# A Helical Minibinder Against a DUF2247 Family Protein from Listeria grandensis

## The Starting Design and How It Sits

The target is a DUF2247 family protein from Listeria grandensis; the sequence shown may be one domain of it. The binder is an 85-residue minibinder. No laboratory test stands behind any effect on binding described here: structures and outcomes alike are computed by a structure prediction model.

Target sequence: MNSFDIKIQYDFAVKLVVLDWSFIHFGIKNGFFDESVAIEYAISEVEDGKVTFDKVLEISFLLKGESVFPFIEELASSECVHEDELKEKLLFIIMQWLFDTRQEFEDPLGMVEEIYADFDYPEKIATIVRYMPGSEGETGFGEDNLELRWIEYLAEACVEYGREK

Starting binder sequence: DEEEEEAEEEIKMLIRKIKLLYKAIKEVEEELAEADDDDDDDDEVDKEKLRQRLDFLLKMFAKLMDVLLDKKFDLPIRKFKKEKQ

Modelled complex:
Amino acid sequence: MNSFDIKIQYDFAVKLVVLDWSFIHFGIKNGFFDESVAIEYAISEVEDGKVTFDKVLEISFLLKGESVFPFIEELASSECVHEDELKEKLLFIIMQWLFDTRQEFEDPLGMVEEIYADFDYPEKIATIVRYMPGSEGETGFGEDNLELRWIEYLAEACVEYGREK
Amino acid sequence: DEEEEEAEEEIKMLIRKIKLLYKAIKEVEEELAEADDDDDDDDEVDKEKLRQRLDFLLKMFAKLMDVLLDKKFDLPIRKFKKEKQ
Repeated sequence: MNSFDIKIQYDFAVKLVVLDWSFIHFGIKNGFFDESVAIEYAISEVEDGKVTFDKVLEISFLLKGESVFPFIEELASSECVHEDELKEKLLFIIMQWLFDTRQEFEDPLGMVEEIYADFDYPEKIATIVRYMPGSEGETGFGEDNLELRWIEYLAEACVEYGREK
Repeated sequence: DEEEEEAEEEIKMLIRKIKLLYKAIKEVEEELAEADDDDDDDDEVDKEKLRQRLDFLLKMFAKLMDVLLDKKFDLPIRKFKKEKQ
């Protein structure tokens, strides 16, 4: 599900969406988060005085090279979140990250095409995929239209999944 | 150069965790003190859970302090530059 080996940092994710254990676990399993995301989240929960489960403490104090998996699976399983919601939330983070960093890549729209395939062709970003019918060549420039549609997707996804300020 | 930066970041993270452990230890000690004042013997299971948590935190504090001391002995003197906190 991660053809470009995209790694999203904790600081980016936490500012963009509300994190929970099932989402972090899903991101780690699919290769978009390093295990350090779980550790940073656990530390933040302890710092905020929100520790309700001892496994959060165990994750917080893991040393380099120690795995989160013995602890995170139980924490994630106690949350009843549908995989489709986790997948859509992850898609939003990745699309926002790519949009923010797009000038660093030779072909960011080509990366959108691979994300589209990796996420099993989600309809919500189909209009951003440049090889789709009607994606190019309206009045004005085709890529300008795709970037406008990208912005529109991000705005809509932010309303649904974004962290309130 | 990159190895020095990684070692300094590890030290910063260890210090952050040790400070957090100290705070957590104090909070559990306060909760245990409150439970003793309550005179409610029927909640002995809850007190035992707090004692187990305190034991875990104290052991982890000692462990991380040992790791921190080992890493400081492996670092050159110039590693105490303030920009790496």

In the modelled complex, the first two helices of the binder lie against two helices of the target and the loops that follow them. Binder helix 1 supplies Leu20, which rests against the target's Ile43, Val46, Glu47 and Phe61, and Leu21, which also meets Phe61. Around them sit charged residues: binder Glu10 forms a salt bridge with the target's Lys64, and Arg16 does so with Glu40 and Glu47. The side chain of binder Lys17 hydrogen-bonds to the target backbone at Ser60 and Leu62 and lies along Ile43 and Phe61.

Binder helix 2 adds Arg53, near the target's Asp54 and Leu57, then Phe56, Met60, Lys63 and Leu64, which run from Leu57 past Phe61 to Leu63 and Glu66.

## Helix 1 at Phe61 and Lys64

The first design combines E10D and L21F, both on helix 1. It is predicted to bind far worse than the running best, here the starting design, which is kept. Glu10 had paired with the target's Lys64 and Leu21 had rested against Phe61; with both replaced, the model no longer settles on a reliable placement, so no new contacts can be read. Phenylalanine is bulkier than leucine and may crowd this spot, but the design does not separate the two replacements.

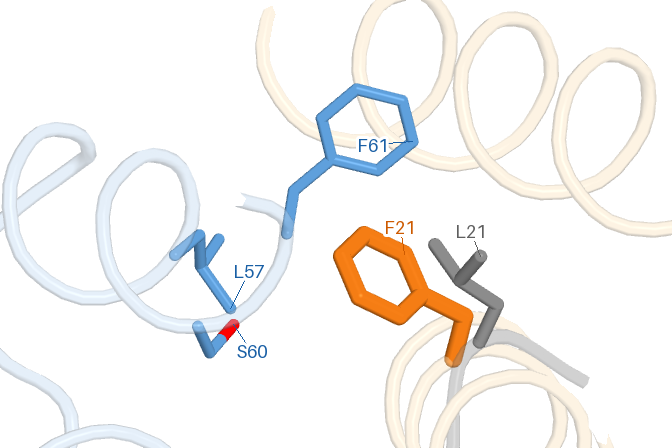
Close-up of L21F, with the old side chain in gray, the new one in orange and the target's Leu57, Ser60 and Phe61 in blue. Only one of the repeated predictions is pictured each time, with dashes for its possible hydrogen bonds; some don't hold up in repeat predictions, and the text doesn't count them.

The next design pairs E10Y on helix 1 with L57D on helix 2. It is predicted to bind about as well as the running best, which stays unchanged. Tyr10 gives up the salt bridge but lies against the target's Lys64, while Asp57 loses the slight touch that Leu57 had on Phe61. Elsewhere, binder Phe56 gains contact with Phe61 and Arg53 loses its salt bridge with the target's Asp54. These gains and losses may simply offset one another.

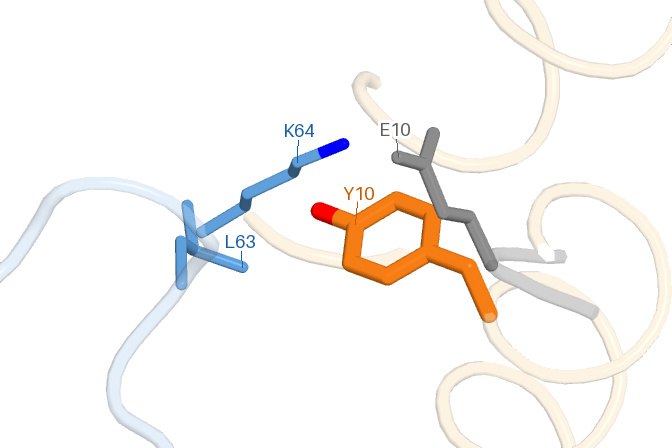
Close-up of E10Y beside the target's Leu63 and Lys64.

K17Q and L21A, again on helix 1, come next. This design is predicted to bind better than the starting design and becomes the running best. Gln17 keeps the side-chain hydrogen bonds to the target backbone at Ser60 and Leu62, along with contact to Ile43, but no longer rests against Phe61. Ala21 still meets Phe61, and binder Phe56 and Leu57 now reach that ring too. On Leu63, contact passes from binder Leu64 to Val67. The smaller alanine may leave room for the helix 2 side chains, though the gain belongs to the pair of replacements.

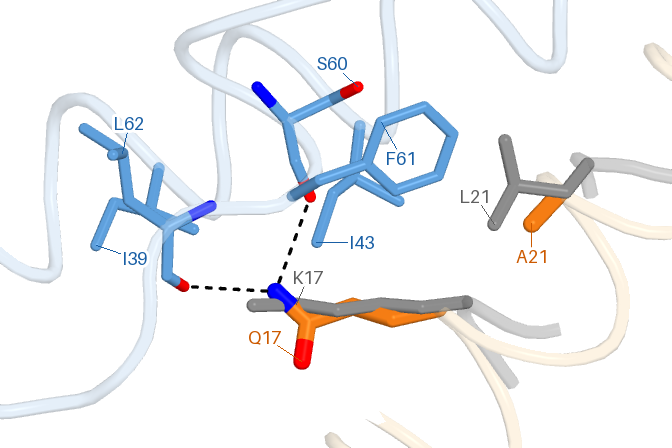
Close-up of K17Q and L21A with the target's Ile39, Ile43, Ser60, Phe61 and Leu62.

In the following design, E10L and L20F change helix 1. It underperforms the running best in silico and is not carried forward. Leu10 merely grazes the target's Lys64, where Glu10 had both lain alongside it and paired with its charge. Phe20 spreads further than Leu20, adding Leu57 and Ser60 to its neighbours, and binder Met13 gains Ser36. Meanwhile Gln17 loses Ile43 and Val67 loses Leu63. Leucine cannot answer the charge of Lys64, which may contribute; the share of each replacement remains unknown.

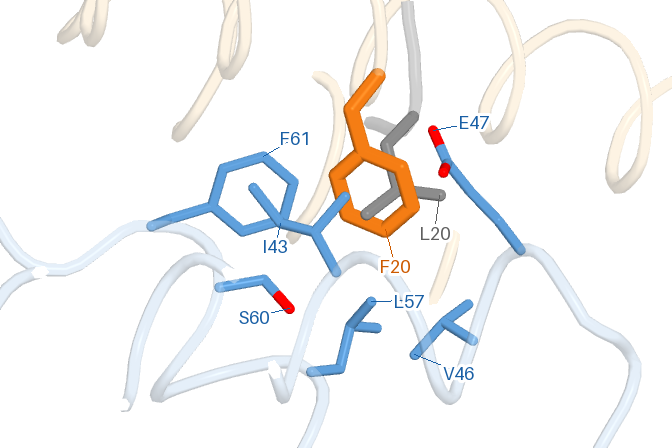
Close-up of L20F with the target's Ile43, Val46, Glu47, Leu57, Ser60 and Phe61.

## From the Start of Helix 2 to Glu40

K49Y is a single replacement near the start of helix 2. It is predicted to bind far worse, and the running best stands. Lys49 has no steady contact with the target, and neither does Tyr49. What differs is the pose: the whole binder is placed differently on the target. The contacts at this position do not explain why.

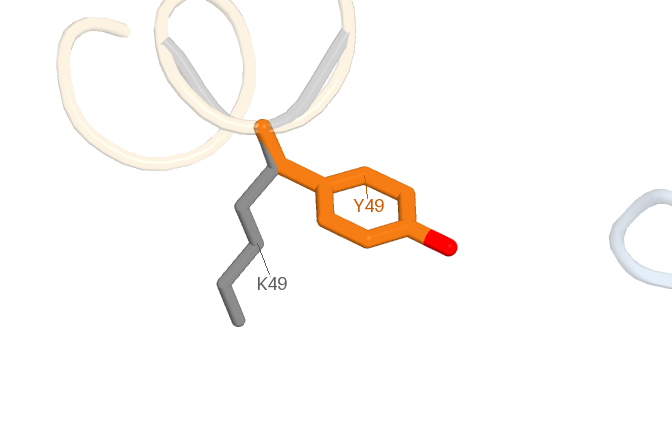
Close-up of K49Y, with the old binder laid onto the new pose and no target residue close enough to be drawn.

E10K on helix 1 and V67I on helix 2 form the next design, a poorer predicted binder than the running best, which is retained. Lys10 loses the salt bridge and keeps only a slight touch on the target's Lys64, while Ile67 rests against Leu63 just as Val67 did. Two positive charges facing each other should repel, which offers a likely reason, although V67I is not tested apart from E10K.

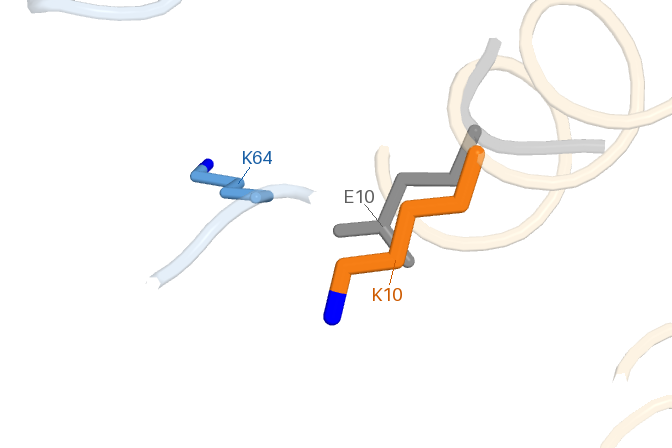
Close-up of E10K beside the target's Lys64.

E9H, alone on helix 1, is predicted to make no clear difference, and the running best is unchanged. Glu9 has no steady partner on the target; His9 brushes Glu40. So light a contact would not be expected to shift the prediction much.

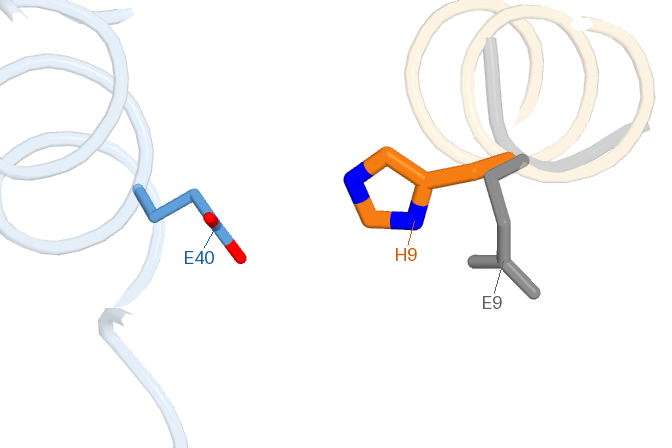
Close-up of E9H beside the target's Glu40.

M13L on helix 1 and L64V on helix 2 are then made together. The design outperforms the running best in silico and replaces it. Its contacts do not show why. Met13 had rested against the target's Glu40, whereas Leu13 only skims Glu40 and Ile43. Leu64 had rested against Phe61, whereas Val64 lightly touches Phe61 and Leu63, and binder Val67 lets go of Leu63. Both new side chains are hydrophobic, like those they replace, and neither can be credited separately.

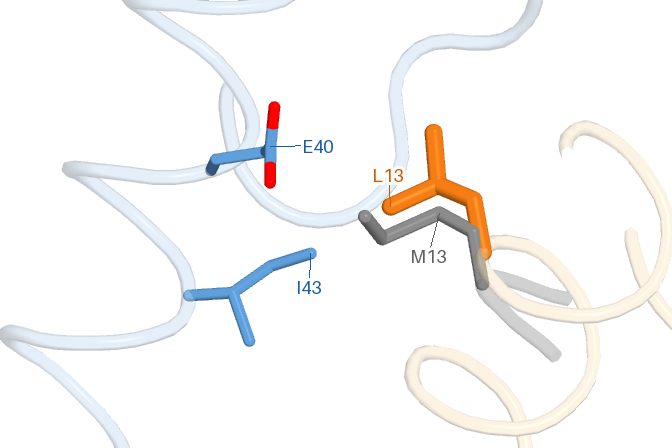
Close-up of M13L with the target's Glu40 and Ile43.

## The Lys50 to Phe53 Loop and Its Surroundings

R53L is a single replacement on helix 2. It is predicted to bind better and becomes the running best. Arg53 had lain against the target's Leu57; Leu53 instead rests against Val51, Thr52 and Phe53 in the loop. Helix 1 gains contacts as well: binder Ala24 meets Val51, Glu31 forms a salt bridge with Lys50, and Arg16 forms one with Glu40. Phe56 loses Phe61. An uncharged, greasy leucine probably suits Val51 and Phe53 better than a charged arginine does.

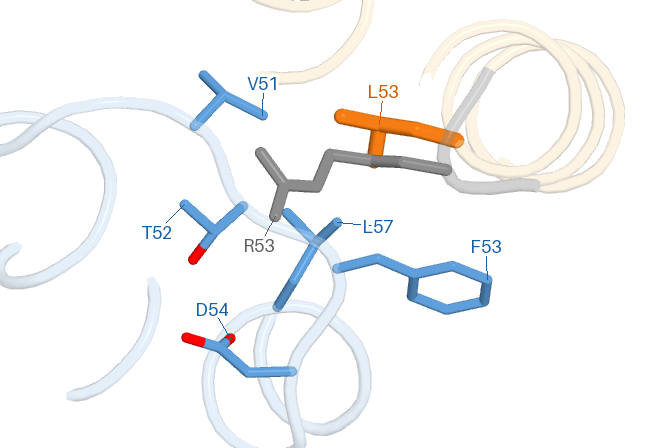
Close-up of R53L with the target's Val51, Thr52, Phe53, Asp54 and Leu57.

E9H is now made again, this time on the design that carries Leu53. It is once more predicted to bind about as well as the running best, which stays as it is. His9 forms a hydrogen bond with the target's Glu40, a partner Glu9 did not have, but binder Arg16 loses its salt bridge with that same residue. One polar contact may be standing in for another.

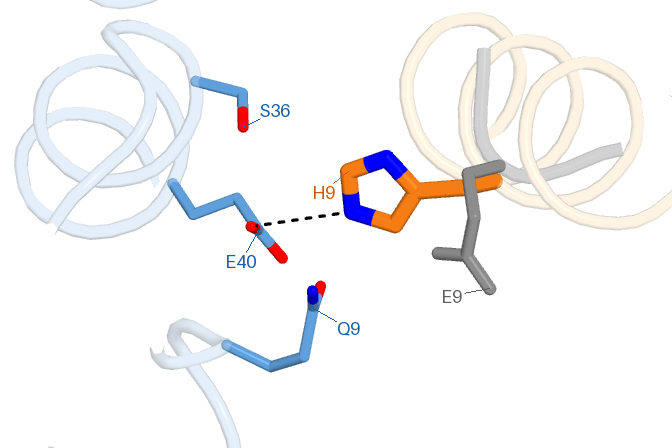
Close-up of E9H with the target's Gln9, Ser36 and Glu40.

The next design places Q17D and E31L on helix 1. It is predicted to bind far worse, so the running best is kept. Gln17 had used its side chain to hydrogen-bond to the target backbone at Ser60 and Leu62 while resting against Phe61, and Glu31 had held a salt bridge with Lys50. With both replaced, the model again gives no placement it can be relied on for. Aspartate is shorter than glutamine and leucine carries no charge to meet Lys50, so either replacement could plausibly do harm.

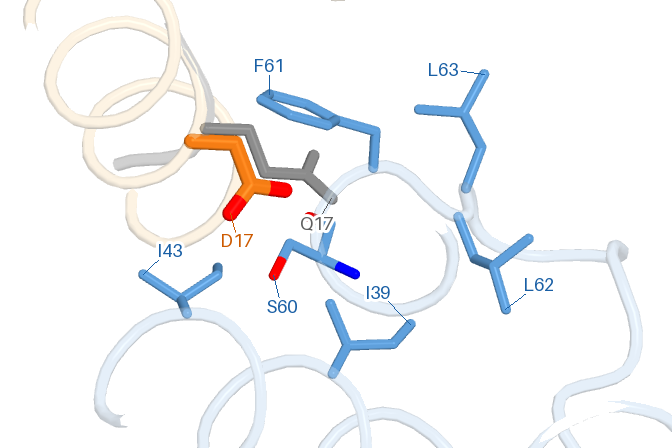
Close-up of Q17D, laid onto the earlier design's pose, with the target's Ile39, Ile43, Ser60, Phe61, Leu62 and Leu63.

R16K and E34A, both on helix 1, follow. Predicted binding is about level with the running best, which does not change. Lys16 keeps the salt bridge with the target's Glu40 but gives up the one with Glu47 and the contact with Ile43 that Arg16 made. Binder Leu13 now rests against Glu40. Position 34 has no steady contact before or after. Lysine preserves the positive charge, which may be enough here.

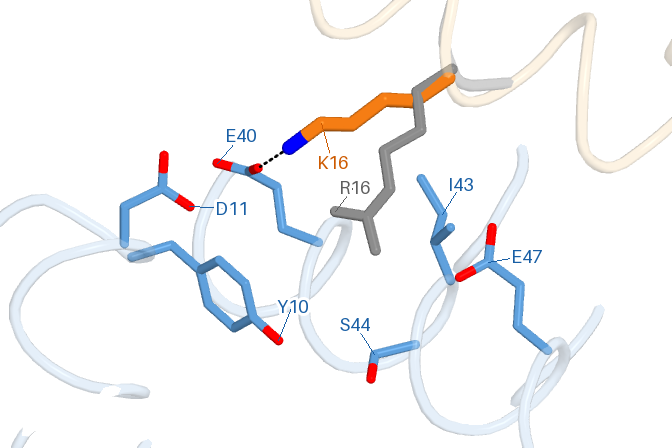
Close-up of R16K with the target's Tyr10, Asp11, Glu40, Ile43, Ser44 and Glu47.

Q52F on helix 2 is combined with E83A on helix 3. This design, too, is predicted to match the running best without displacing it. Gln52 only skims the target's Phe53, while Phe52 rests fully against it; position 83 touches nothing steadily in either form. The added aromatic contact seems to bring no clear benefit.

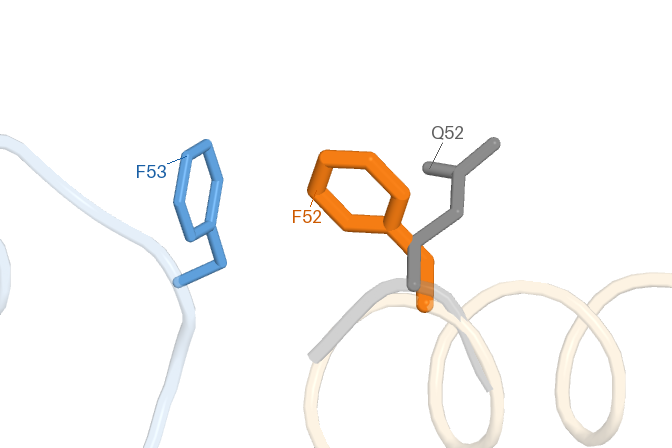
Close-up of Q52F beside the target's Phe53.

## Helices 1 and 2 Around Phe61 and Phe53

E9H appears again, now with V67A on helix 2. There is no clear predicted change, and the running best remains. His9 lightly touches the target's Ser36 and Glu40, and Arg16 again loses its salt bridge with Glu40. Ala67 rests against Leu63, which Val67 had only grazed. These modest exchanges may cancel out.

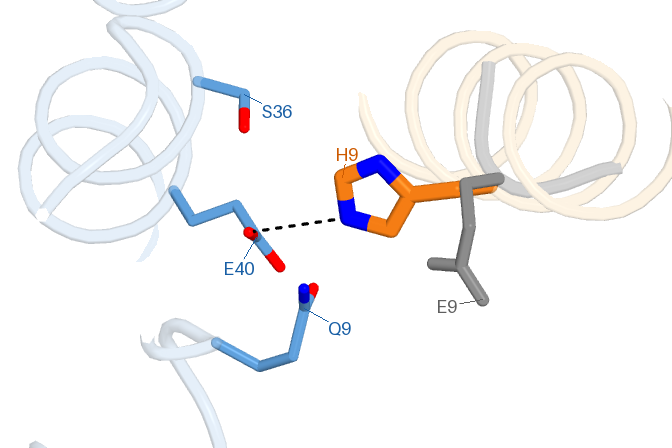
Close-up of E9H with the target's Gln9, Ser36 and Glu40.

A21M, alone on helix 1, puts a long side chain where the running best has alanine. It is predicted to bind worse and is not carried forward. Met21 still meets the target's Phe61, and binder Phe56 regains contact with that ring, but Lys63 loses its side-chain hydrogen bond to the backbone of Phe61. The extra bulk may disturb the fit around Phe61.

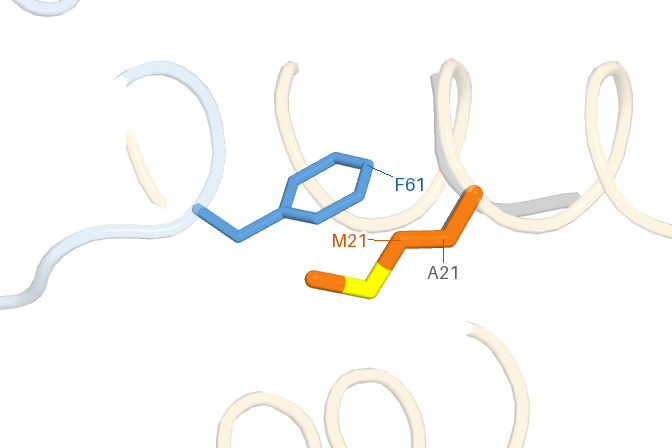
Close-up of A21M beside the target's Phe61.

L14N on helix 1 is joined by K49Y on helix 2. The design is predicted to bind about as well as the running best, which is kept. Asn14 grazes the target's Leu63 much as Leu14 did. Tyr49 now rests against Phe53 and hydrogen-bonds through its side chain to that residue's backbone, while neighbouring Leu53 loses Thr52. In the earlier design with K49Y, made before Leu53 was present, the tyrosine found no partner and the pose shifted. Its effect may therefore depend on the surrounding sequence.

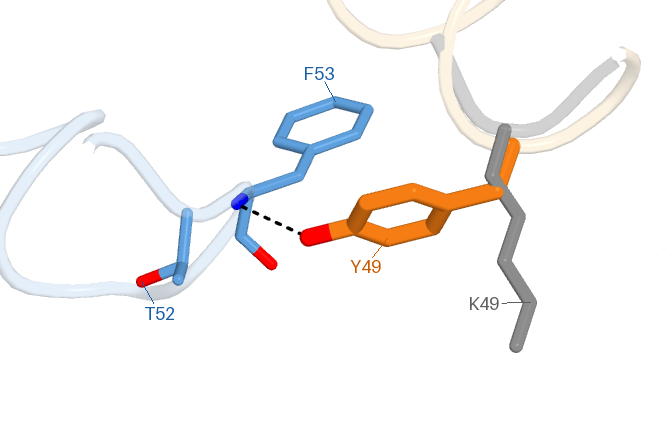
Close-up of K49Y with the target's Thr52 and Phe53.

Q52F is also made alone. It is predicted to perform on a par with the running best, which again stands. As before, Phe52 rests against the target's Phe53 where Gln52 only skims it. The larger contact brings no clear predicted gain, with or without E83A.

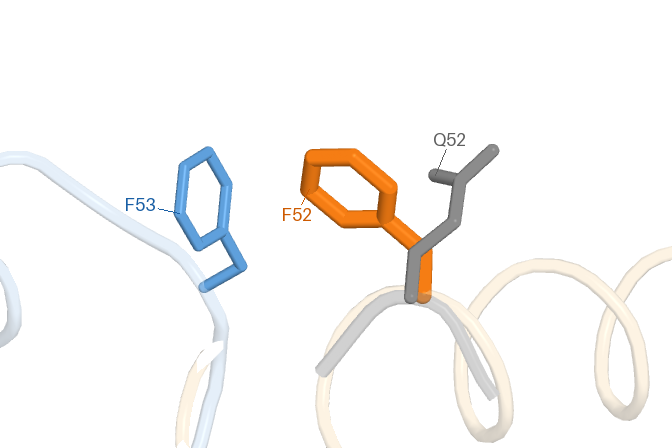
Close-up of Q52F beside the target's Phe53.

## The Final Design

The overall best is the design that carries M13L, K17Q, L21A, R53L and L64V, and it is predicted to bind far better than the starting design.

Final binder sequence: DEEEEEAEEEIKLLIRQIKLAYKAIKEVEEELAEADDDDDDDDEVDKEKLRQLLDFLLKMFAKVMDVLLDKKFDLPIRKFKKEKQ

Its interface is modelled with confidence. On helix 1, Leu13 rests against the target's Ile39, Leu20 against Ile43, Val46 and Phe61, and Ala24 and Glu27 against Val51. On helix 2, Leu53 covers the loop from Val51 to Phe53, while Leu57 and Met60 reach Phe61.

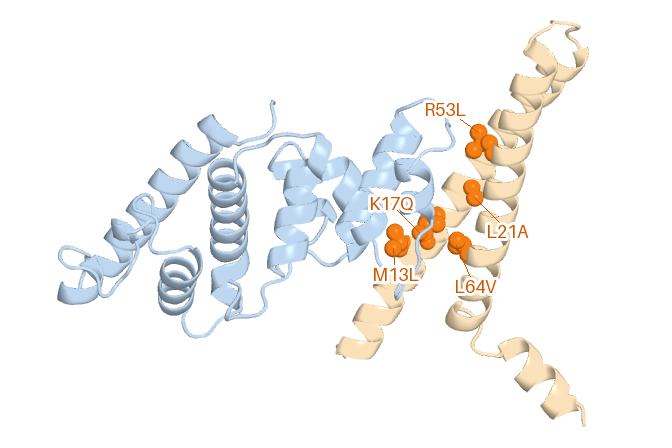
The whole final complex, with the target in pale blue, the binder in pale orange and the side chains that differ from the start shown as orange spheres.

## What This Target Wants from a Binder

The predictions favor a greasy centre with matched charges around it. The target's Phe61 is the hub, met from helix 1 by Leu20 and Ala21 and from helix 2 by Leu57 and Met60. Position 21 favors a small side chain: alanine is part of a design predicted to improve, methionine alone is predicted to be worse, and phenylalanine appears in a design predicted to be far worse.

Position 53 gives the clearest single lesson. Facing the target's Val51, Thr52 and Phe53, leucine is favored over arginine. More bulk nearby is not automatically useful, since phenylalanine at position 52 gains contact without a clear predicted benefit.

Position 17 seems to need a side chain that can reach the target backbone at Ser60 and Leu62. Glutamine does this in the best design; aspartate is best avoided, though it was tried only alongside the loss of Glu31. That glutamate, opposite the target's Lys50, looks worth keeping on the same uncertain evidence.

At position 10, glutamate suits the target's Lys64. Lysine and leucine both appear in designs predicted to be worse, while tyrosine appears in one predicted to be level, so a salt bridge may not be the only workable contact. Position 16 wants a positive charge facing Glu40, and lysine seems to serve about as well as arginine. Position 9 tolerates histidine without clear gain. Leucine at 13 and valine at 64 are favored only as a pair, for reasons the contacts leave open, and tyrosine at position 49 calls for caution because its predicted effect changes with its surroundings.